User: What surface does this antibody Fv cover on its target, a molybdate transport system regulatory protein from Bacteroidota?

Target: MKKSTVKLKSKLWIEINGIKCFGPGPCTLLELIEETGSISQAAKKMNMSYKKAWEIVSRLNDVTGHQFVLSNTGGEHGGGSHISDKAKEMIRNYQHLQERLQGFLEREEGFIDI

Starting Fv: VH: QVQLQESGPGLVKPSETLSLTCTVSGGSISRKGLLWGWIRQPPGKGLEWIGSILHDRFAEYNPSLKSRVTISVDTSKNQFSLKMNSMTAADTAVYYCARQSLRYDRRGRIAAAFTIDYWGQGTLVTVSS VL: QSALTQPPSVSGAPGQRVAISCTGSSATIGEENPVHWYQQLPRTAPKLLIYGNNQRPSGVPDRFSGSQSGTSASLVITGLQPEDEADYFCQSDDDSLIADVFGTGTKVTVL

Advisor: A largely helical patch, with aromatic Y50 and W54 beside positively charged K20, K51 and K52. Target residues have no prefix, H: and L: mark the heavy and light chains, and numbering is sequential along each. All structures and binding effects here come from computation, not measurement.

User: The starting design is the first incumbent. Is H:F114K+L:D93G a tighter or looser binder?

Advisor: Far looser, by prediction, with no reliable pose. H:F114 in the incumbent lies against K51, W54 and E55, while L:D93 forms a salt bridge with K51. Losing both ring and acid, and putting a positive charge near K51, plausibly explains it.

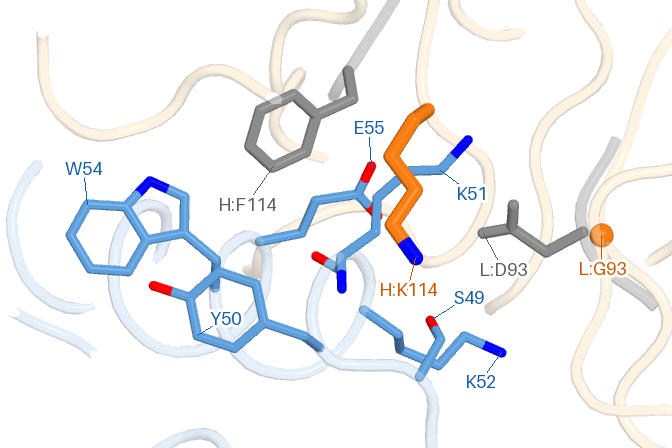
H:F114K+L:D93G laid onto the incumbent's pose near K51, W54 and E55, with old side chains gray, new ones orange and target residues blue. These views use one predicted model apiece and draw its polar contacts as dashes; the text follows the consensus of the predictions, so the two can differ.

User: Does H:L54R+H:Y104T enhance affinity?

Advisor: No, predicted affinity is comparable. H:R54 keeps the leucine's contact with Y50 and adds hydrogen bonds to S40 and Y50. The smaller H:T104 only grazes D62, and H:Q100 loses its hydrogen bond to K51, so gains and losses may cancel.

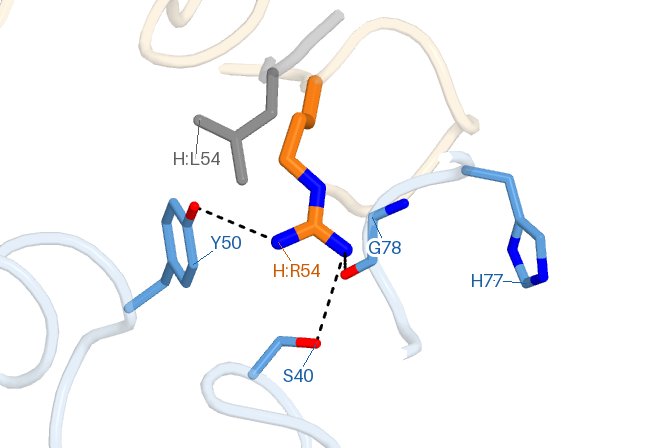
H:L54R with S40 and Y50.

User: Which way does H:D56E+H:R109P+L:N33D move binding?

Advisor: Neither way, as modelled. L:D33 gains a salt bridge with K52, but H:E60 loses its hydrogen bond to the Y50 backbone. Both altered heavy-chain positions have little target contact before or after.

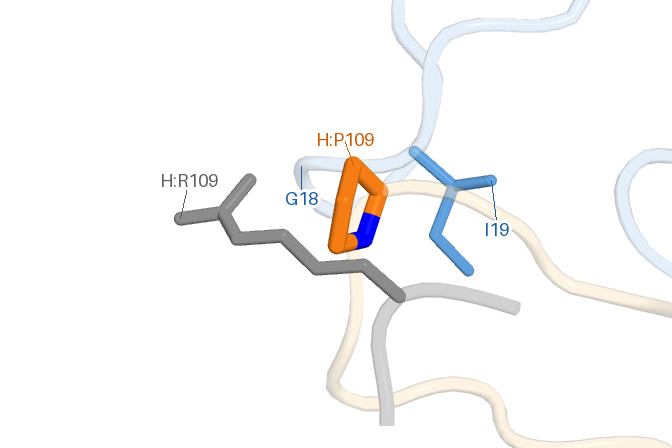
H:R109P with G18 and I19.

User: Is H:A113K+L:D93R tighter or looser?

Advisor: Far looser in the prediction, and no dependable pose emerges. H:A113 only brushes E55, but L:D93 pairs with K51, which arginine would probably repel. Both variants that remove this acid fare badly, though neither isolates it.

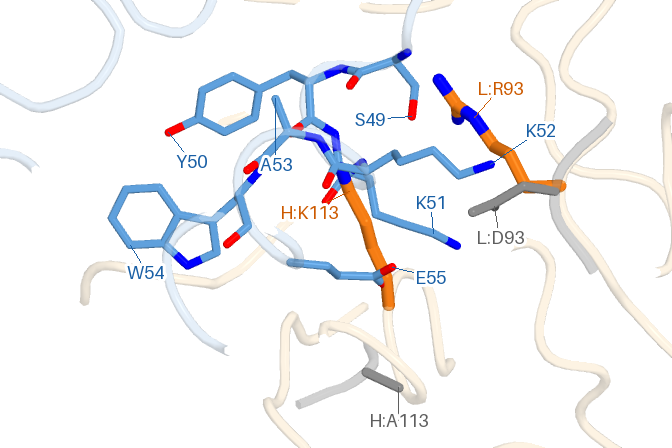
H:A113K+L:D93R laid onto the incumbent's pose near K51, K52 and E55.

User: Does H:L54T+H:L102Y+H:Y104F show enhanced affinity?

Advisor: No, computed affinity is similar. H:T54 still meets Y50, and H:F104 still meets D62. H:Y102 reaches beyond W54 to E55 and S58 and hydrogen-bonds to the R59 backbone, yet the broader contact brings no net gain.

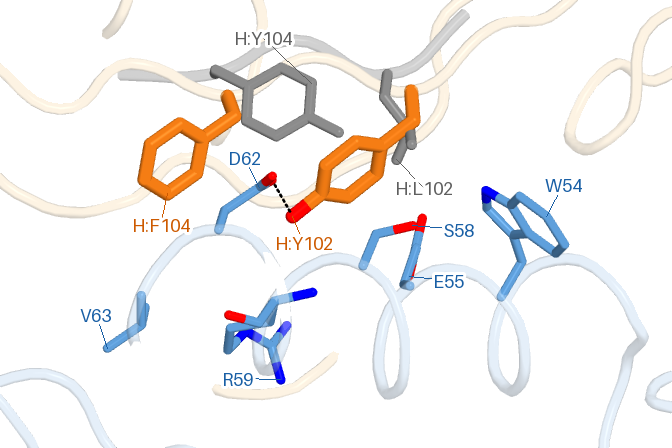
H:L102Y+H:Y104F with W54, E55, S58, R59 and D62.

User: In which direction does H:Q100R+L:N33W take binding?

Advisor: Sharply downward, by prediction, leaving the pose uncertain. H:Q100 accepts a hydrogen bond from K51, whereas arginine would bring a like charge. Tryptophan also adds bulk where L:N33 skims K52. Either could be responsible.

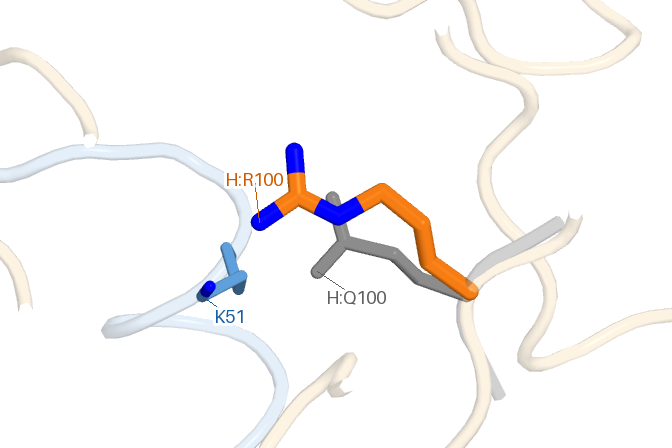
H:Q100R laid onto the incumbent's pose beside K51.

User: Tighter or looser with H:E60K+L:E32Y?

Advisor: Predicted looser, without a trustworthy pose. In the incumbent, H:E60 hydrogen-bonds to the Y50 backbone and L:E32 pairs with K20. Both acids disappear, which likely suits this lysine-rich surface poorly.

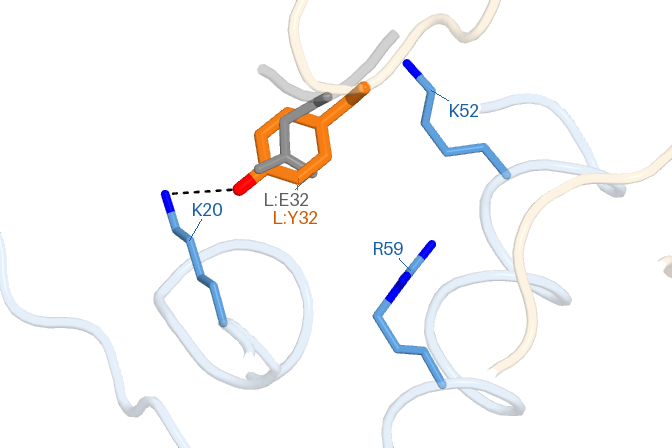
L:E32Y with K20, K52 and R59.

User: Is affinity enhanced by H:G33L+H:A113S?

Advisor: Yes, predicted affinity is enhanced, and this becomes the incumbent. Leucine rests against W54, which glycine hardly reaches, while H:S113 stays marginal to E55. Elsewhere, H:R57 gains contact with H77 and H:I110 with I19, as H:L102 leaves W54. Covering the tryptophan from position H:33 may help, but is not tested alone.

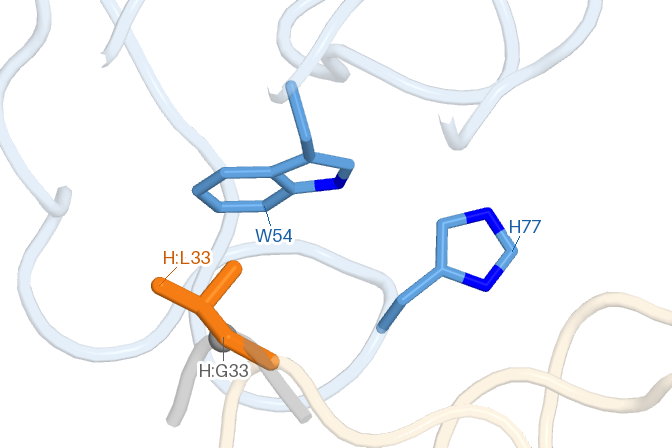
H:G33L with W54 and H77.

User: Which way does binding go with H:L33N+H:A112V+L:E32D?

Advisor: Upward in the model, so all three changes carry forward. H:N33 still lies against W54, H:V112 keeps the backbone hydrogen bond to R59, and the shorter L:D32 retains its links to K20 and K52. The new feature is a hydrogen bond from H:S113 to E55, perhaps reflecting a subtly better fit.

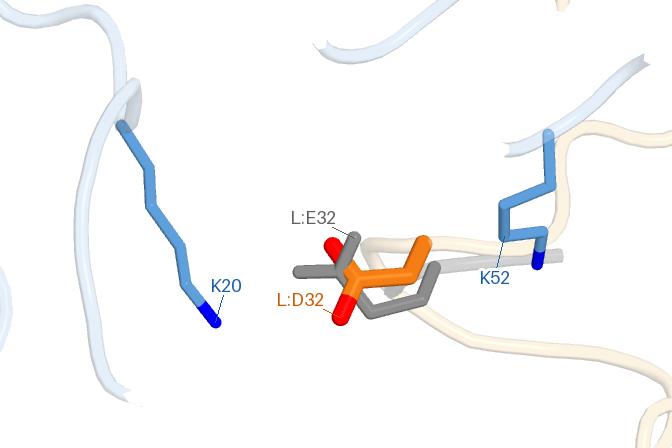
L:E32D with K20 and K52.

User: Does H:F58L+H:R109G+L:D32L bind more tightly or loosely?

Advisor: More loosely, by prediction. H:L58 keeps Y50 but loses the ring's contact with S40. L:L32 gives up the K20 salt bridge, which leucine cannot form, and the backbone hydrogen bond to K52. Position H:109 remains peripheral, so the other two changes are likelier causes.

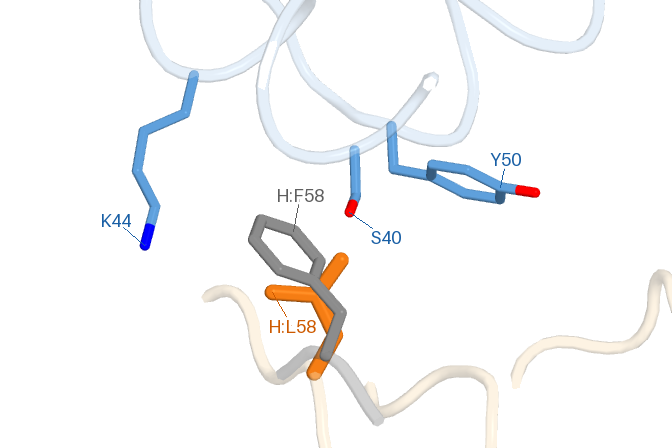
H:F58L with S40, K44 and Y50.

User: Does H:N33I+H:F114Y enhance affinity?

Advisor: No, expected affinity is comparable. Isoleucine meets W54 as asparagine does, and tyrosine preserves the phenylalanine's contacts with K51, W54 and E55. H:Q100 loses its bond to K51, while L:I98 gains contact with M48.

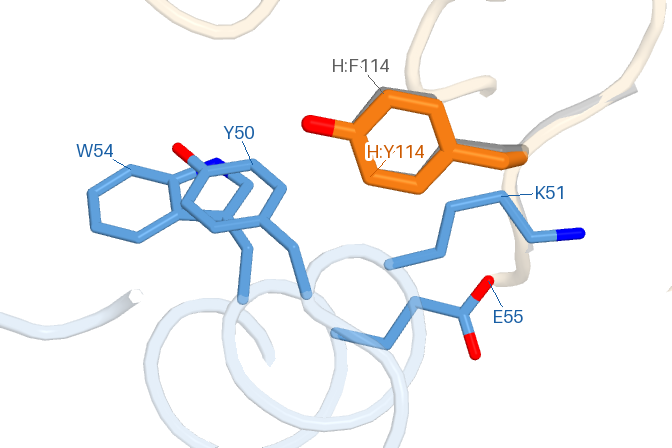
H:F114Y with K51, W54 and E55.

User: What direction does binding take with H:F58Y+L:P34Y?

Advisor: Predicted binding improves, making this the incumbent. H:Y58 keeps S40 and trades Y50 for K44, a polar neighbor that may suit its hydroxyl-bearing ring. L:Y34 just reaches R59, where proline has no lasting target contact, and H:K32 gains a backbone hydrogen bond to Y50. Neither change can take sole credit.

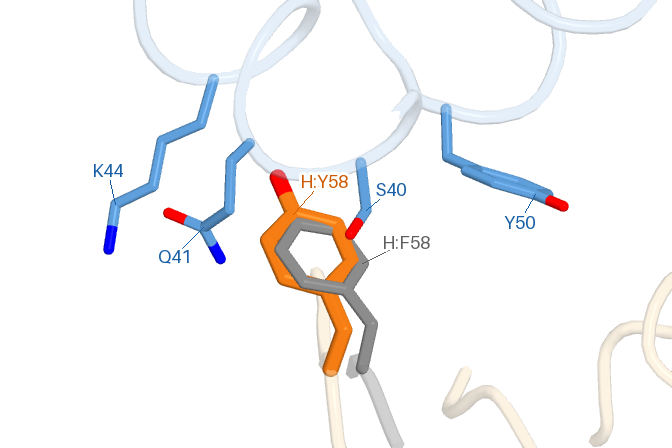
H:F58Y with S40, K44 and Y50.

User: Is H:A59T+H:Q100H tighter or looser?

Advisor: Neither; modelled affinity roughly matches the incumbent's. Position H:59 stays clear of the target, and H:H100 only grazes K51. The glutamine's hydrogen bond therefore seems dispensable.

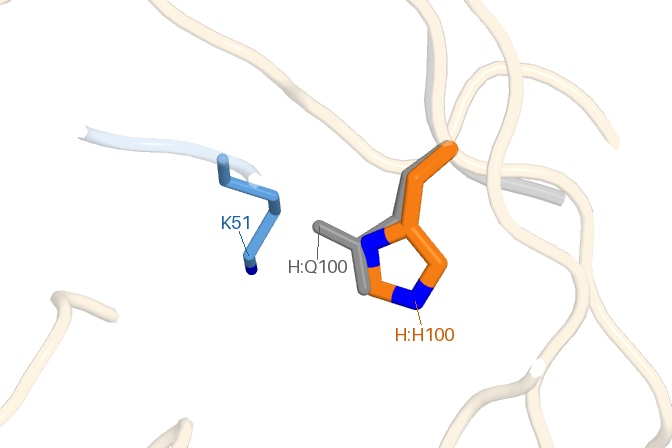
H:Q100H with K51.

User: Does H:Y58F+H:E60D give enhanced affinity?

Advisor: No, predicted affinity is diminished. H:F58 leaves K44 for Y50 and G78, while H:D60 retains the glutamate's contacts. H:K32 and H:L35 lose their hold on Y50, despite gains around W54. This fits a preference for tyrosine at H:58, though the shorter acid could contribute.

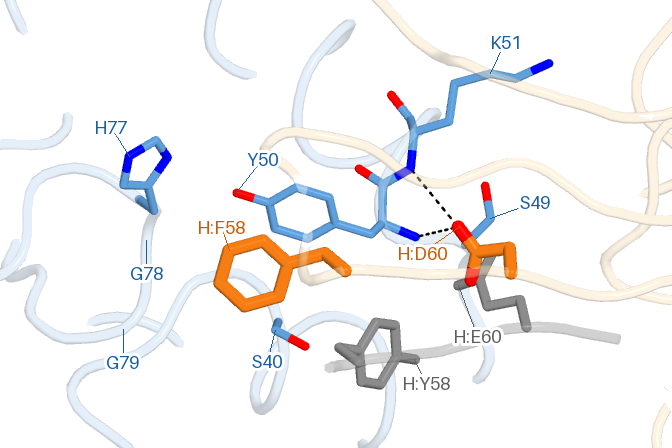
H:Y58F+H:E60D with S40, S49, Y50 and G78.

User: Which way does H:Y58R+H:Y104G move binding?

Advisor: Downward, as computed. H:R58 hydrogen-bonds to Y50 but abandons K44, possibly through charge repulsion, and H:G104 loses the tyrosine's faint contact with D62. The pose shifts, with H:K32 and H:L35 again parting from Y50.

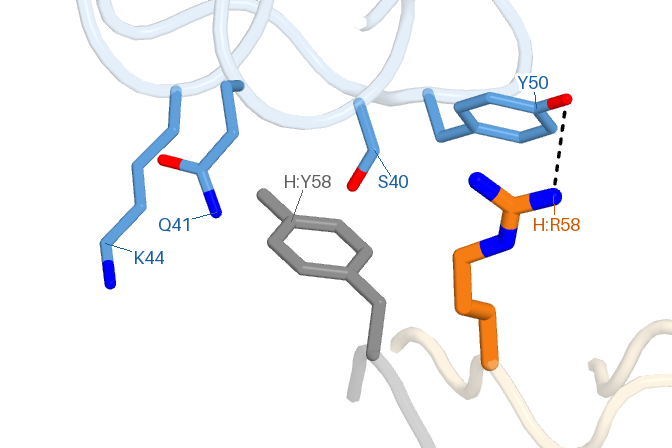
H:Y58R with S40, K44 and Y50.

User: Which design is best overall?

Advisor: The incumbent from the H:F58Y+L:P34Y trial. It carries H:G33N+H:F58Y+H:A112V+H:A113S+L:E32D+L:P34Y relative to the start, and is predicted to bind far better, with a confidently modelled interface.

Final Fv: VH: QVQLQESGPGLVKPSETLSLTCTVSGGSISRKNLLWGWIRQPPGKGLEWIGSILHDRYAEYNPSLKSRVTISVDTSKNQFSLKMNSMTAADTAVYYCARQSLRYDRRGRIAVSFTIDYWGQGTLVTVSS VL: QSALTQPPSVSGAPGQRVAISCTGSSATIGEDNYVHWYQQLPRTAPKLLIYGNNQRPSGVPDRFSGSQSGTSASLVITGLQPEDEADYFCQSDDDSLIADVFGTGTKVTVL

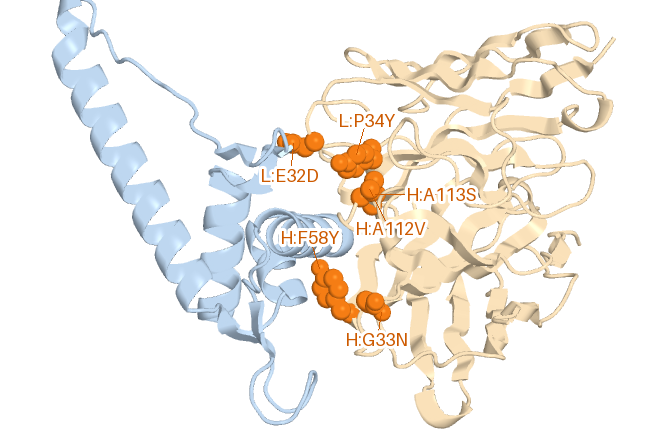
The final complex, target pale blue and binder pale orange, with side chains that differ from the start as orange spheres.

User: What does this target want from a binder?

Advisor: The predictions favor acids facing its lysines: L:E31 and L:D32 at K20, L:D93 and L:D100 at K51, and L:D95 at K52. They favor an aromatic ring at H:114 across K51, W54 and E55, tyrosine at H:58 beside S40 and K44, and a side chain at H:33, polar or nonpolar, that reaches W54. H:L35 and H:E60 hold the Y50 region, while H:I110 through H:S113 follow the helix, with serine bonding to E55.

They disfavor new positive charges near K51 and removing the acids at L:32, L:93 or H:60. Extra hydrogen bonds or salt bridges do not guarantee a predicted gain. Since every trial combines changes, these preferences for individual positions remain inferences.